# Mutating a nanobody against an archaeal DUF424 protein

The target was a DUF424 domain-containing protein from Archaea: MICARIISSDAGSILAACDKELLGKTFSEGDISLTVDENFYGNEEVDAETFKEMLKSSGIANLVGENCVSIAIELGLVTEKTVLKIEGIPHAQILNL

The starting binder was a 120-residue nanobody: EVQLVESGGGLVQPGGSLRLSCAASGFPIIFYEMAWFRQAPGKEREFVAESGFENKKKYGASVVGRFTMSRDDSKNTVYLQMNSLRAEDTAVYYCAARHYPLSGRDLDYWGQGTLVTVSS

Folding the sequences together gives this model.
């Protein structure tokens, strides 16, 4: 399950998405932490096909979670070497600059 | 390669106005919460203003109603409009960017600062 929402900006829309089970959780490794804030990622569930279309239509994305990130890798939008992991939880950013 | 560069500081009379700018390079500010801090000689660094996502803003109690922060994500720049300046506003003003959703010491960026002096 994936939660996703669009955040508007002057430079374009940001797709904010995370795996649903991660919402509201905090993960830590060393002095780095990752907080999956419901205010940023939202709680609107989308299926994988809808998420793929949102990714293809968005120039800017902020993703957290294995499901979200693996789909972005499968679509060629991000590579594994640019993915950050905290407690095994992947985080990726996509820019069309 | 990553830089935040503040500008617009200077000498101004009490009651005057200044507009500070902070230009970011090497990263897109759209993924960051942007903020202004200030530090007067001999004092600890003080929170001034924050611009989060969706134009959500917070201000320090000492500046609310007098200072206005804005951001232009397309120009990769943030601004601080300072009105009704007082002598106690004299400080070096710093621009900062906080990574999201990660937090940690090496994930935040800081500018070099710009000096604002409010004096008769």
């Amino acid at each position: 399950m994936i939660c996703a929402r669009i955040i508007s900006s002057d430079a374009g829309s940001i797709l904010a998405a995370c795996d649903k089970e991660l919402l509201g959780k905090t993960f830590s490794e060393g002095d780095i932490s990752l907080t999956v804030d419901e205010n940023f990622y939202g709680n609107e569930e989308v299926d994988a096909e809808t998420f793929k279309e949102m990714l293809k239509s968005s120039g800017i994305a902020n993703l957290v979670g294995e499901n979200c990130v693996s789909i972005a890798i499968e679509l060629g939008l991000v590579t594994e070497k640019t993915v950050l992991k905290i407690e095994g939880i992947p985080h990726a950013q996509i820019l069309n600059l | 390669e990553v830089q935040l560069v503040e500008s617009g500081g200077g000498l101004v009379q009490p009651g005057g106005s200044l507009r500070l700018s902070c230009a970011a390079s090497g990263f897109p500010i759209i993924f960051y919460e942007m903020a202004w801090f200030r530090q007067a000689p001999g004092k600890e660094r003080e929170f001034v203003a924050e611009s989060g996502f969706e134009n959500k803003k917070k201000y320090g109690a000492s500046v609310v109603g007098r200072f206005t922060m804005s951001r232009d994500d397309s120009k990769n720049t943030v601004y601080l409009q300072m009105n009704s300046l007082r002598a106690e506003d004299t400080a070096v003003y710093y621009c900062a960017a906080r990574h999201y959703p990660l937090s940690g010491r090496d994930l935040d960026y800081w500018g070099q600062g710009t000096l604002v002096t409010v004096s008769s």

The site on the target comprised strands bearing Arg5, Ile14, Ile32 to Thr35, Ile60, Asn62, His91 and Gln93, a helical patch at Phe40 and Tyr41, and neighbouring loops. Residues are numbered sequentially along each chain, without an antibody numbering scheme. All structures and binding effects were computed, and none was measured. Each mutant was made from the best nanobody so far, called the working design, and compared with it.

## The CDR3 strand pairing and the Arg5 salt bridge

The first mutant combined S103W and L107I in CDR3. Ser103 had hydrogen-bonded to target Ser33, including a backbone-to-backbone bond, and Leu107 had rested on target Ile32. Together, the mutations were predicted to weaken binding. No reliable pose emerged. A bulky indole may have crowded the paired backbones, although the altered branching at 107 could also have contributed.

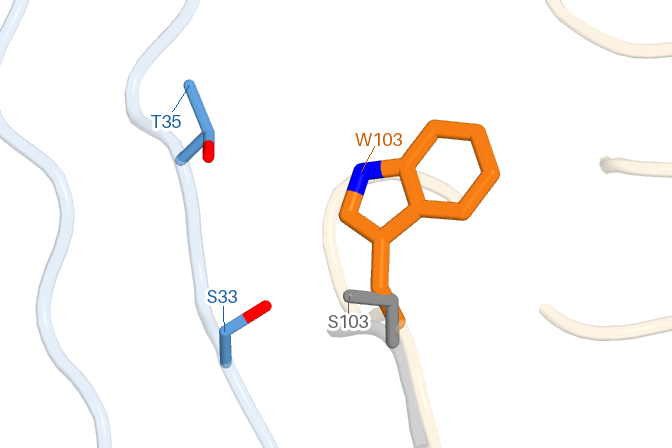
S103W beside target Ser33 and Thr35, with the old side chain gray, the new one orange and target residues blue. The close-ups each come from a single predicted structure, whose polar contacts are dashed; the text follows the consensus of the predictions, so the two can differ.

E54R changed a CDR2 glutamate that formed a salt bridge with target Arg5. In this mutant, predicted recognition was poorer than in the working design. Its placement was uncertain, but the reversal would plausibly turn an attraction into repulsion between two positive charges.

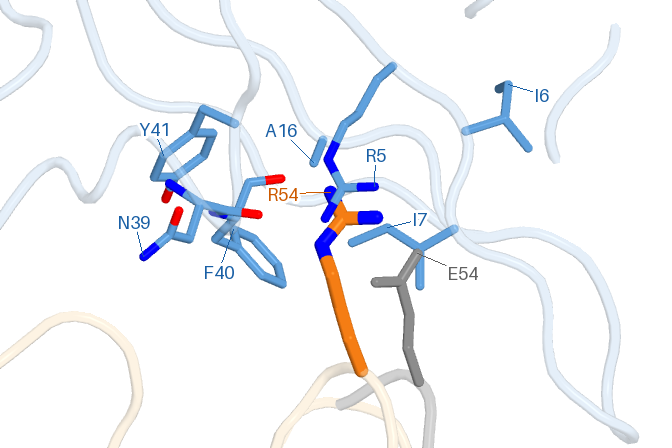
E54R, overlaid on the earlier pose, near target Arg5, Ile7 and Phe40.

## CDR1 and the tip of CDR3

F31D was paired with H99S. Phe31 in CDR1 had lain against target Ile60, Ala61, Asn62 and Gln93, while His99 in CDR3 only grazed target His91 and Gln93. Predicted binding went down, and the complex could not be modelled with confidence. Burying a carboxylate against a partly nonpolar surface is probably costly, though the loss of histidine was not tested separately.

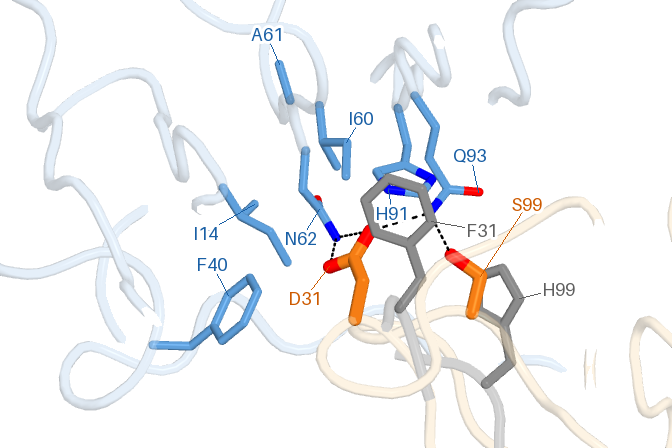
F31D and H99S with target Ile60, Asn62, His91 and Gln93.

The next mutant carried E54Y and P101L. Glu54 had supplied the salt bridge, and Pro101 had contacted target Tyr41 and His91 while bonding through its backbone to target Thr35. The expected effect was weaker binding. No dependable pose was obtained. Tyrosine lacks the charge to complement target Arg5, and leucine may have been too large for the space around proline.

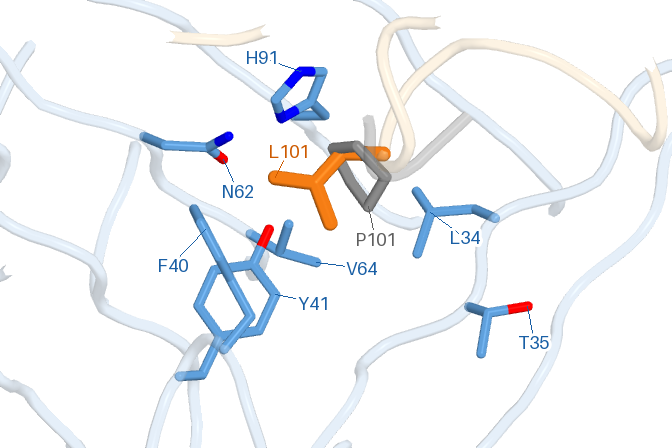
P101L, overlaid on the earlier pose, among target Thr35, Tyr41 and His91.

L102Q replaced a leucine nestled among target Ile32, Leu34 and His91. Modelled recognition fell below that of the working design. The new contacts were unresolved, but a polar amide would likely be poorly compensated for shedding water in this largely hydrophobic recess.

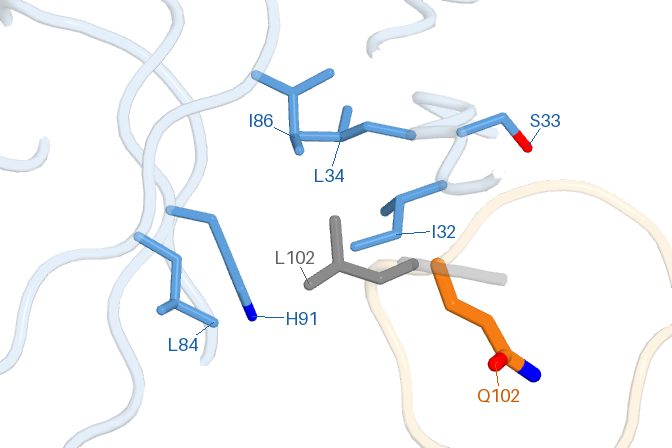
L102Q, overlaid on the earlier pose, with target Ile32, Leu34 and His91.

F31V and Y100N were introduced together. Phe31 had covered the patch around target Ile60, and Tyr100 had packed against target Asp37 and Phe40, hydrogen-bonding to Asp37 and making a backbone hydrogen bond with target Asn62. Predicted binding rose, and this mutant became the working design.

Val31 only brushed target Ile14, Ile60, Gln93 and Leu95, while Asn100 kept the Phe40 and Asn62 contacts but lost Asp37. Elsewhere, binder Pro28, Ile30 and Phe53 gained contacts with target Leu97, Gly12 and Ile14, respectively, and binder Leu102 left target Ile32. Smaller side chains may have let the loops settle differently, but neither mutation could be credited alone.

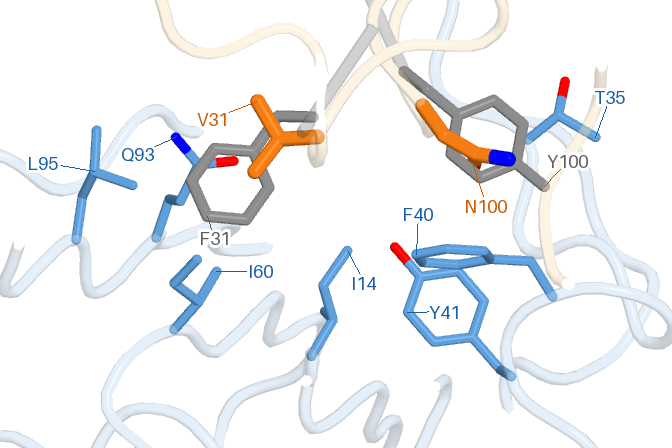
F31V and Y100N with target Ile14, Phe40, Ile60 and Leu95.

## Arg5 and the flanking hydrophobic patches

E54Q exchanged the carboxylate paired with target Arg5 for an amide. It was predicted to weaken binding greatly, and left no trustworthy pose. Because glutamine is nearly the same size as glutamate, the result pointed to the negative charge as the important feature.

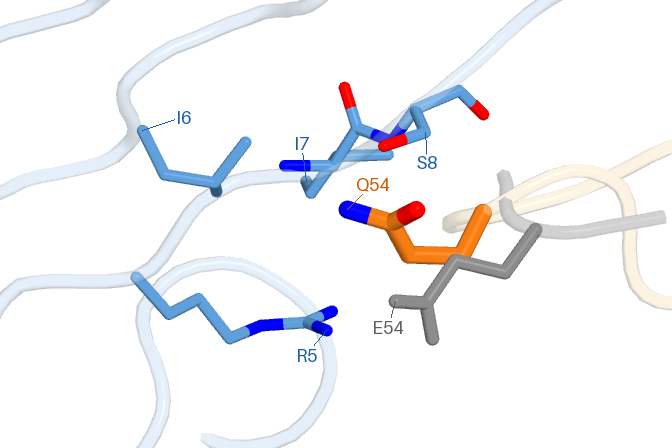
E54Q, overlaid on the earlier pose, near target Arg5 and Ile7.

P28L was combined with G104S. Pro28 had sat against target Leu95 and Leu97, whereas Gly104 made only glancing contact with target Asp31. Computed recognition was poorer than in the working design, and the binding mode was uncertain. Proline restricts a backbone and glycine permits unusual turns, so either replacement might have disturbed a loop's shape.

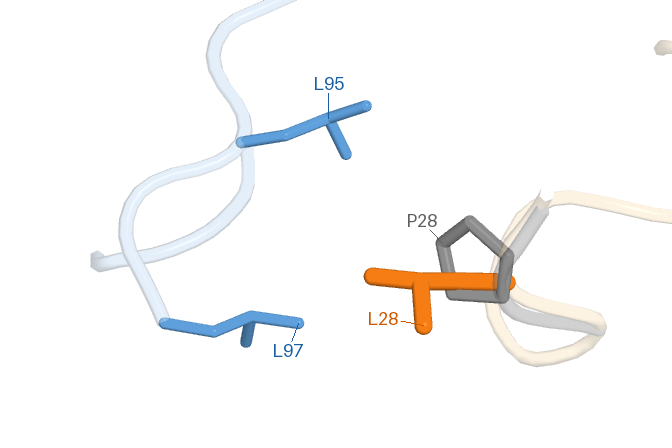
P28L beside target Leu95 and Leu97.

E54D and N100Y shortened the acidic partner of target Arg5 and restored tyrosine where Asn100 had contacted target Phe40 and Asn62. Predicted binding declined, with no well-defined pose. Aspartate retains the charge but may have lacked the reach for the salt bridge. The tyrosine's own effect could not be separated.

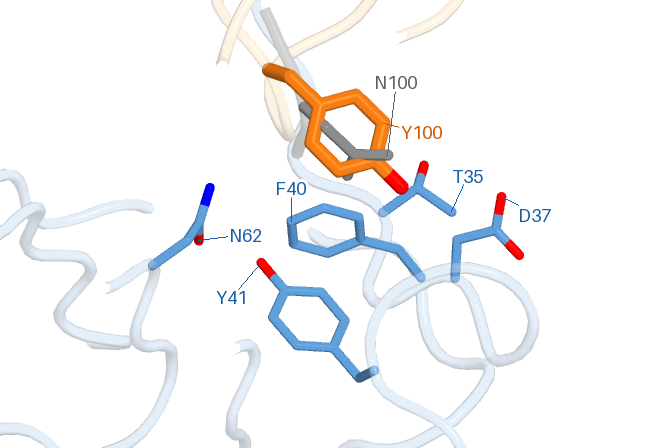
N100Y near target Asp37, Phe40 and Asn62.

I30V was made alongside H99S. Ile30 had packed against target Ser9, Gly12, Ile14 and Ile60, and His99 now hydrogen-bonded to target Gln93. The pair was predicted to weaken binding severely. No convincing complex was modelled. Serine was probably too short to preserve the Gln93 bond, although the trimmed side chain at 30 was a confounding change.

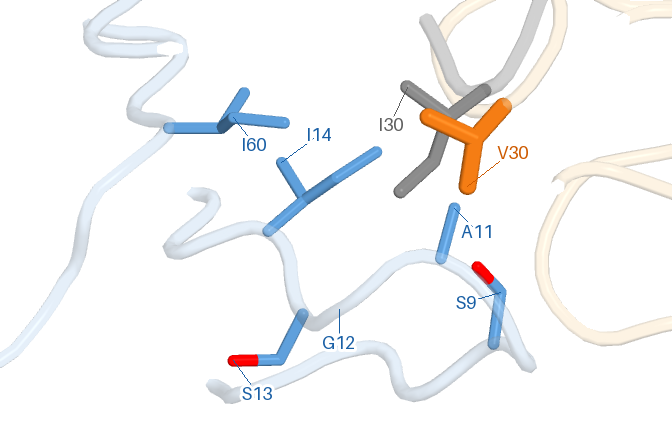
I30V, overlaid on the earlier pose, among target Ser9, Gly12, Ile14 and Ile60.

## CDR3 from the Phe40 patch to Asp31

N100S and L102I altered the asparagine lying on target Phe40 and the leucine now seated among target Leu34, Leu84 and His91. Predicted recognition was far poorer than in the working design, and the nanobody could not be placed reliably. Serine offers little surface to an aromatic ring, and isoleucine, which branches nearer the backbone, may have fitted the recess badly.

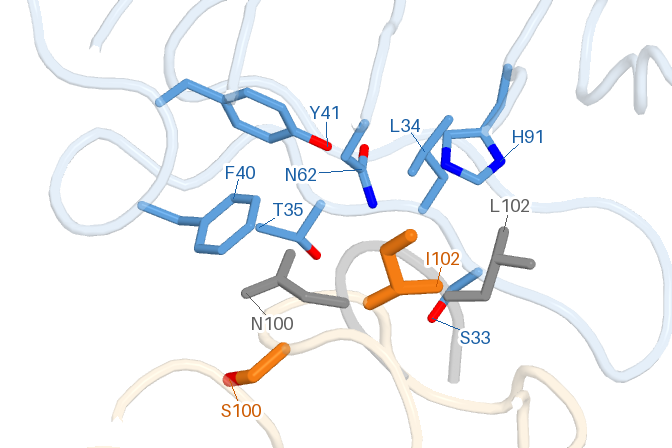
L102I and N100S with target Leu34, Phe40 and His91.

P101T replaced the proline that touched target Leu34, Tyr41 and His91 and bonded to the backbone of target Thr35. Modelled binding increased, and the mutation was carried into the working design.

Thr101 retained the backbone bond and the packing on Leu34 and His91, and added hydrogen bonds to target Tyr41 and Asn62. Binder Asn100 lost its own backbone bond with Asn62, and binder Phe53 shifted from target Ile14 to Asn39. Threonine probably suited this partly polar pocket because it offers a hydroxyl on a compact side chain.

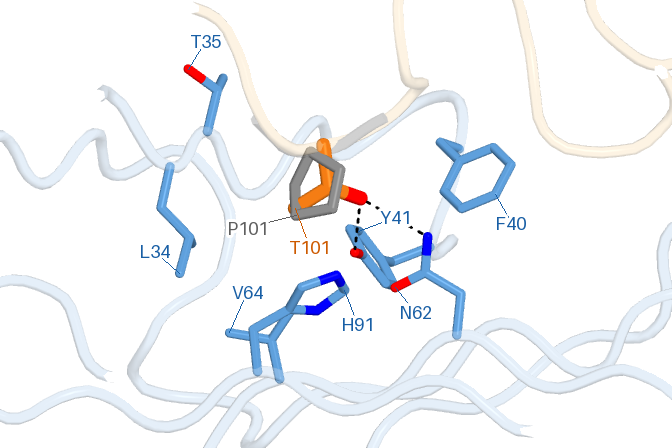
P101T among target Leu34, Thr35, Tyr41, Asn62 and His91.

N100R and T101I followed. Asn100 had leaned on target Phe40, and Thr101 had made the hydrogen bonds just described. The predicted effect was much weaker binding, without a credible pose. Isoleucine lacks threonine's hydroxyl and adds bulk, while a long, charged arginine may have been difficult to accommodate beside Phe40.

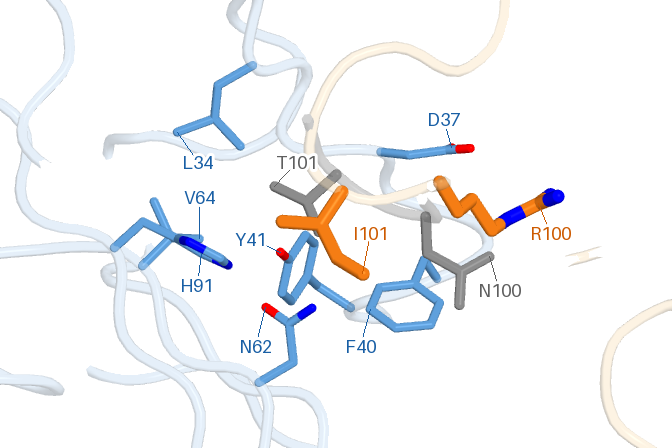
T101I and N100R with target Phe40, Tyr41 and Asn62.

S103P and L107D changed the residues that paired with the backbone of target Ser33 and covered target Ile32. Computed recognition fell far below that of the working design. The pose was unresolved, but both changes offered explanations: proline has no backbone NH to donate, and aspartate would put a charge against a hydrocarbon side chain.

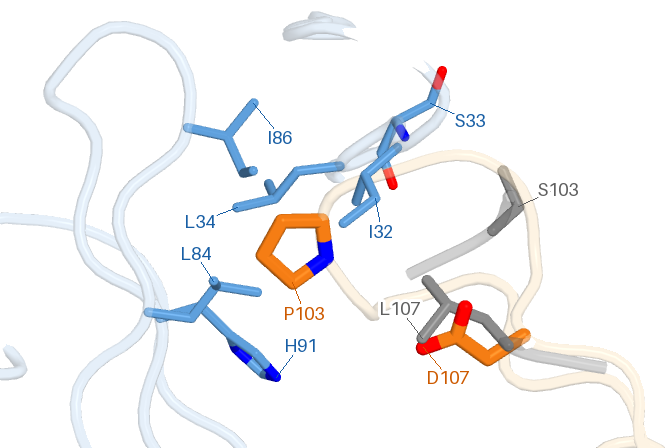
S103P and L107D, overlaid on the earlier pose, near target Ile32, Ser33 and Leu34.

R105G removed an arginine side chain that scarcely reached target Asp31. Predicted binding dropped sharply, and no pose could be trusted. So marginal a contact did not explain the loss, though added loop flexibility or weaker long-range attraction might have contributed.

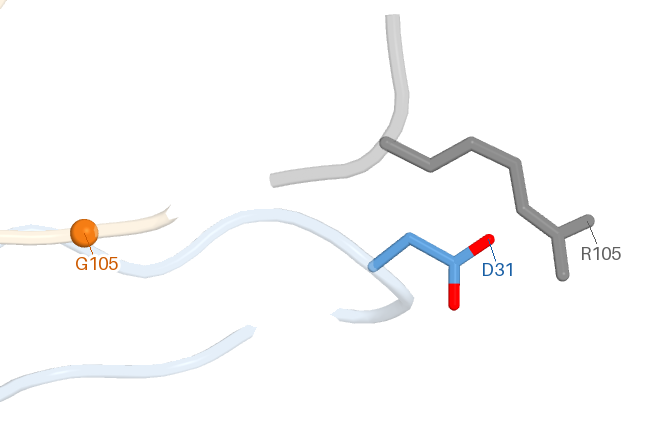
R105G, overlaid on the earlier pose, beside target Asp31.

I30V and N100Y were then combined. Ile30 had contacted target Ser9, Ile14 and Ile60, and Asn100 had rested on target Phe40. The pair was predicted to strengthen binding and became the working design.

Val30 kept Ile14 and Ile60 and exchanged Ser9 for target Ala11, while Tyr100 packed on Phe40. Binder Glu54 lost its packing on target Ile7, and binder Thr101 lost its hydrogen bond to target Tyr41. A broader aromatic surface against Phe40 may have helped, but neither mutation was isolated. Each had appeared in a poorer mutant, so those earlier losses may have reflected the accompanying H99S and E54D, or the different background.

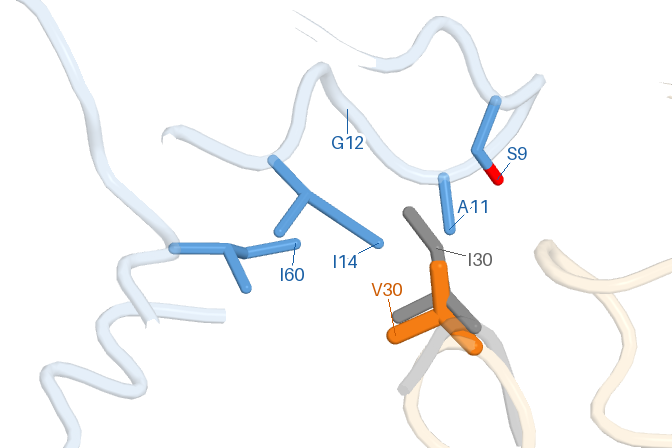
I30V among target Ser9, Ala11, Ile14 and Ile60.

## The interface as a whole

The best design differed from the start by I30V, F31V and P101T, with position 100 back at tyrosine. It had a confidently modelled interface and far better predicted binding than the starting nanobody.

Its sequence was: EVQLVESGGGLVQPGGSLRLSCAASGFPIVVYEMAWFRQAPGKEREFVAESGFENKKKYGASVVGRFTMSRDDSKNTVYLQMNSLRAEDTAVYYCAARHYTLSGRDLDYWGQGTLVTVSS

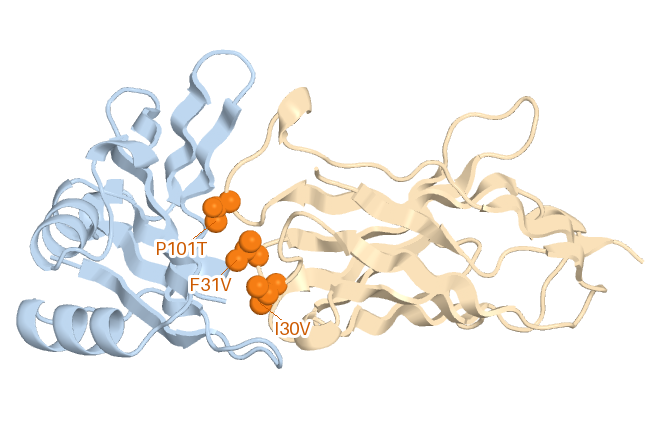
The final complex, with the target pale blue, the binder pale orange and side chains that differ from the start as orange spheres.

The predictions favored a CDR3 whose backbone paired with target Thr35 and Ser33 through positions 101 and 103. The preferred side chains were a compact, hydroxyl-bearing threonine at 101 near target Asn62, and leucine at 102 among target Leu34, Leu84 and His91. Evidence from double mutants also supported histidine at 99 for target Gln93, tyrosine or asparagine at 100 against target Phe40, serine at 103, and leucine at 107 over target Ile32.

Outside CDR3, the models favored glutamate at 54 opposite target Arg5, where every mutant carrying a replacement fared worse. The best CDR1 presented small nonpolar residues, Pro28, Val30 and Val31, to target Ile14, Ile60, Leu95 and Leu97.

The clearest changes to avoid, according to the predictions, were neutralizing or reversing the charge at 54, placing a polar amide at 102, and replacing binder Arg105 with glycine. With less certainty, they also disfavored acidic residues at 31 or 107, larger aliphatic side chains at 101, and tryptophan or proline at 103.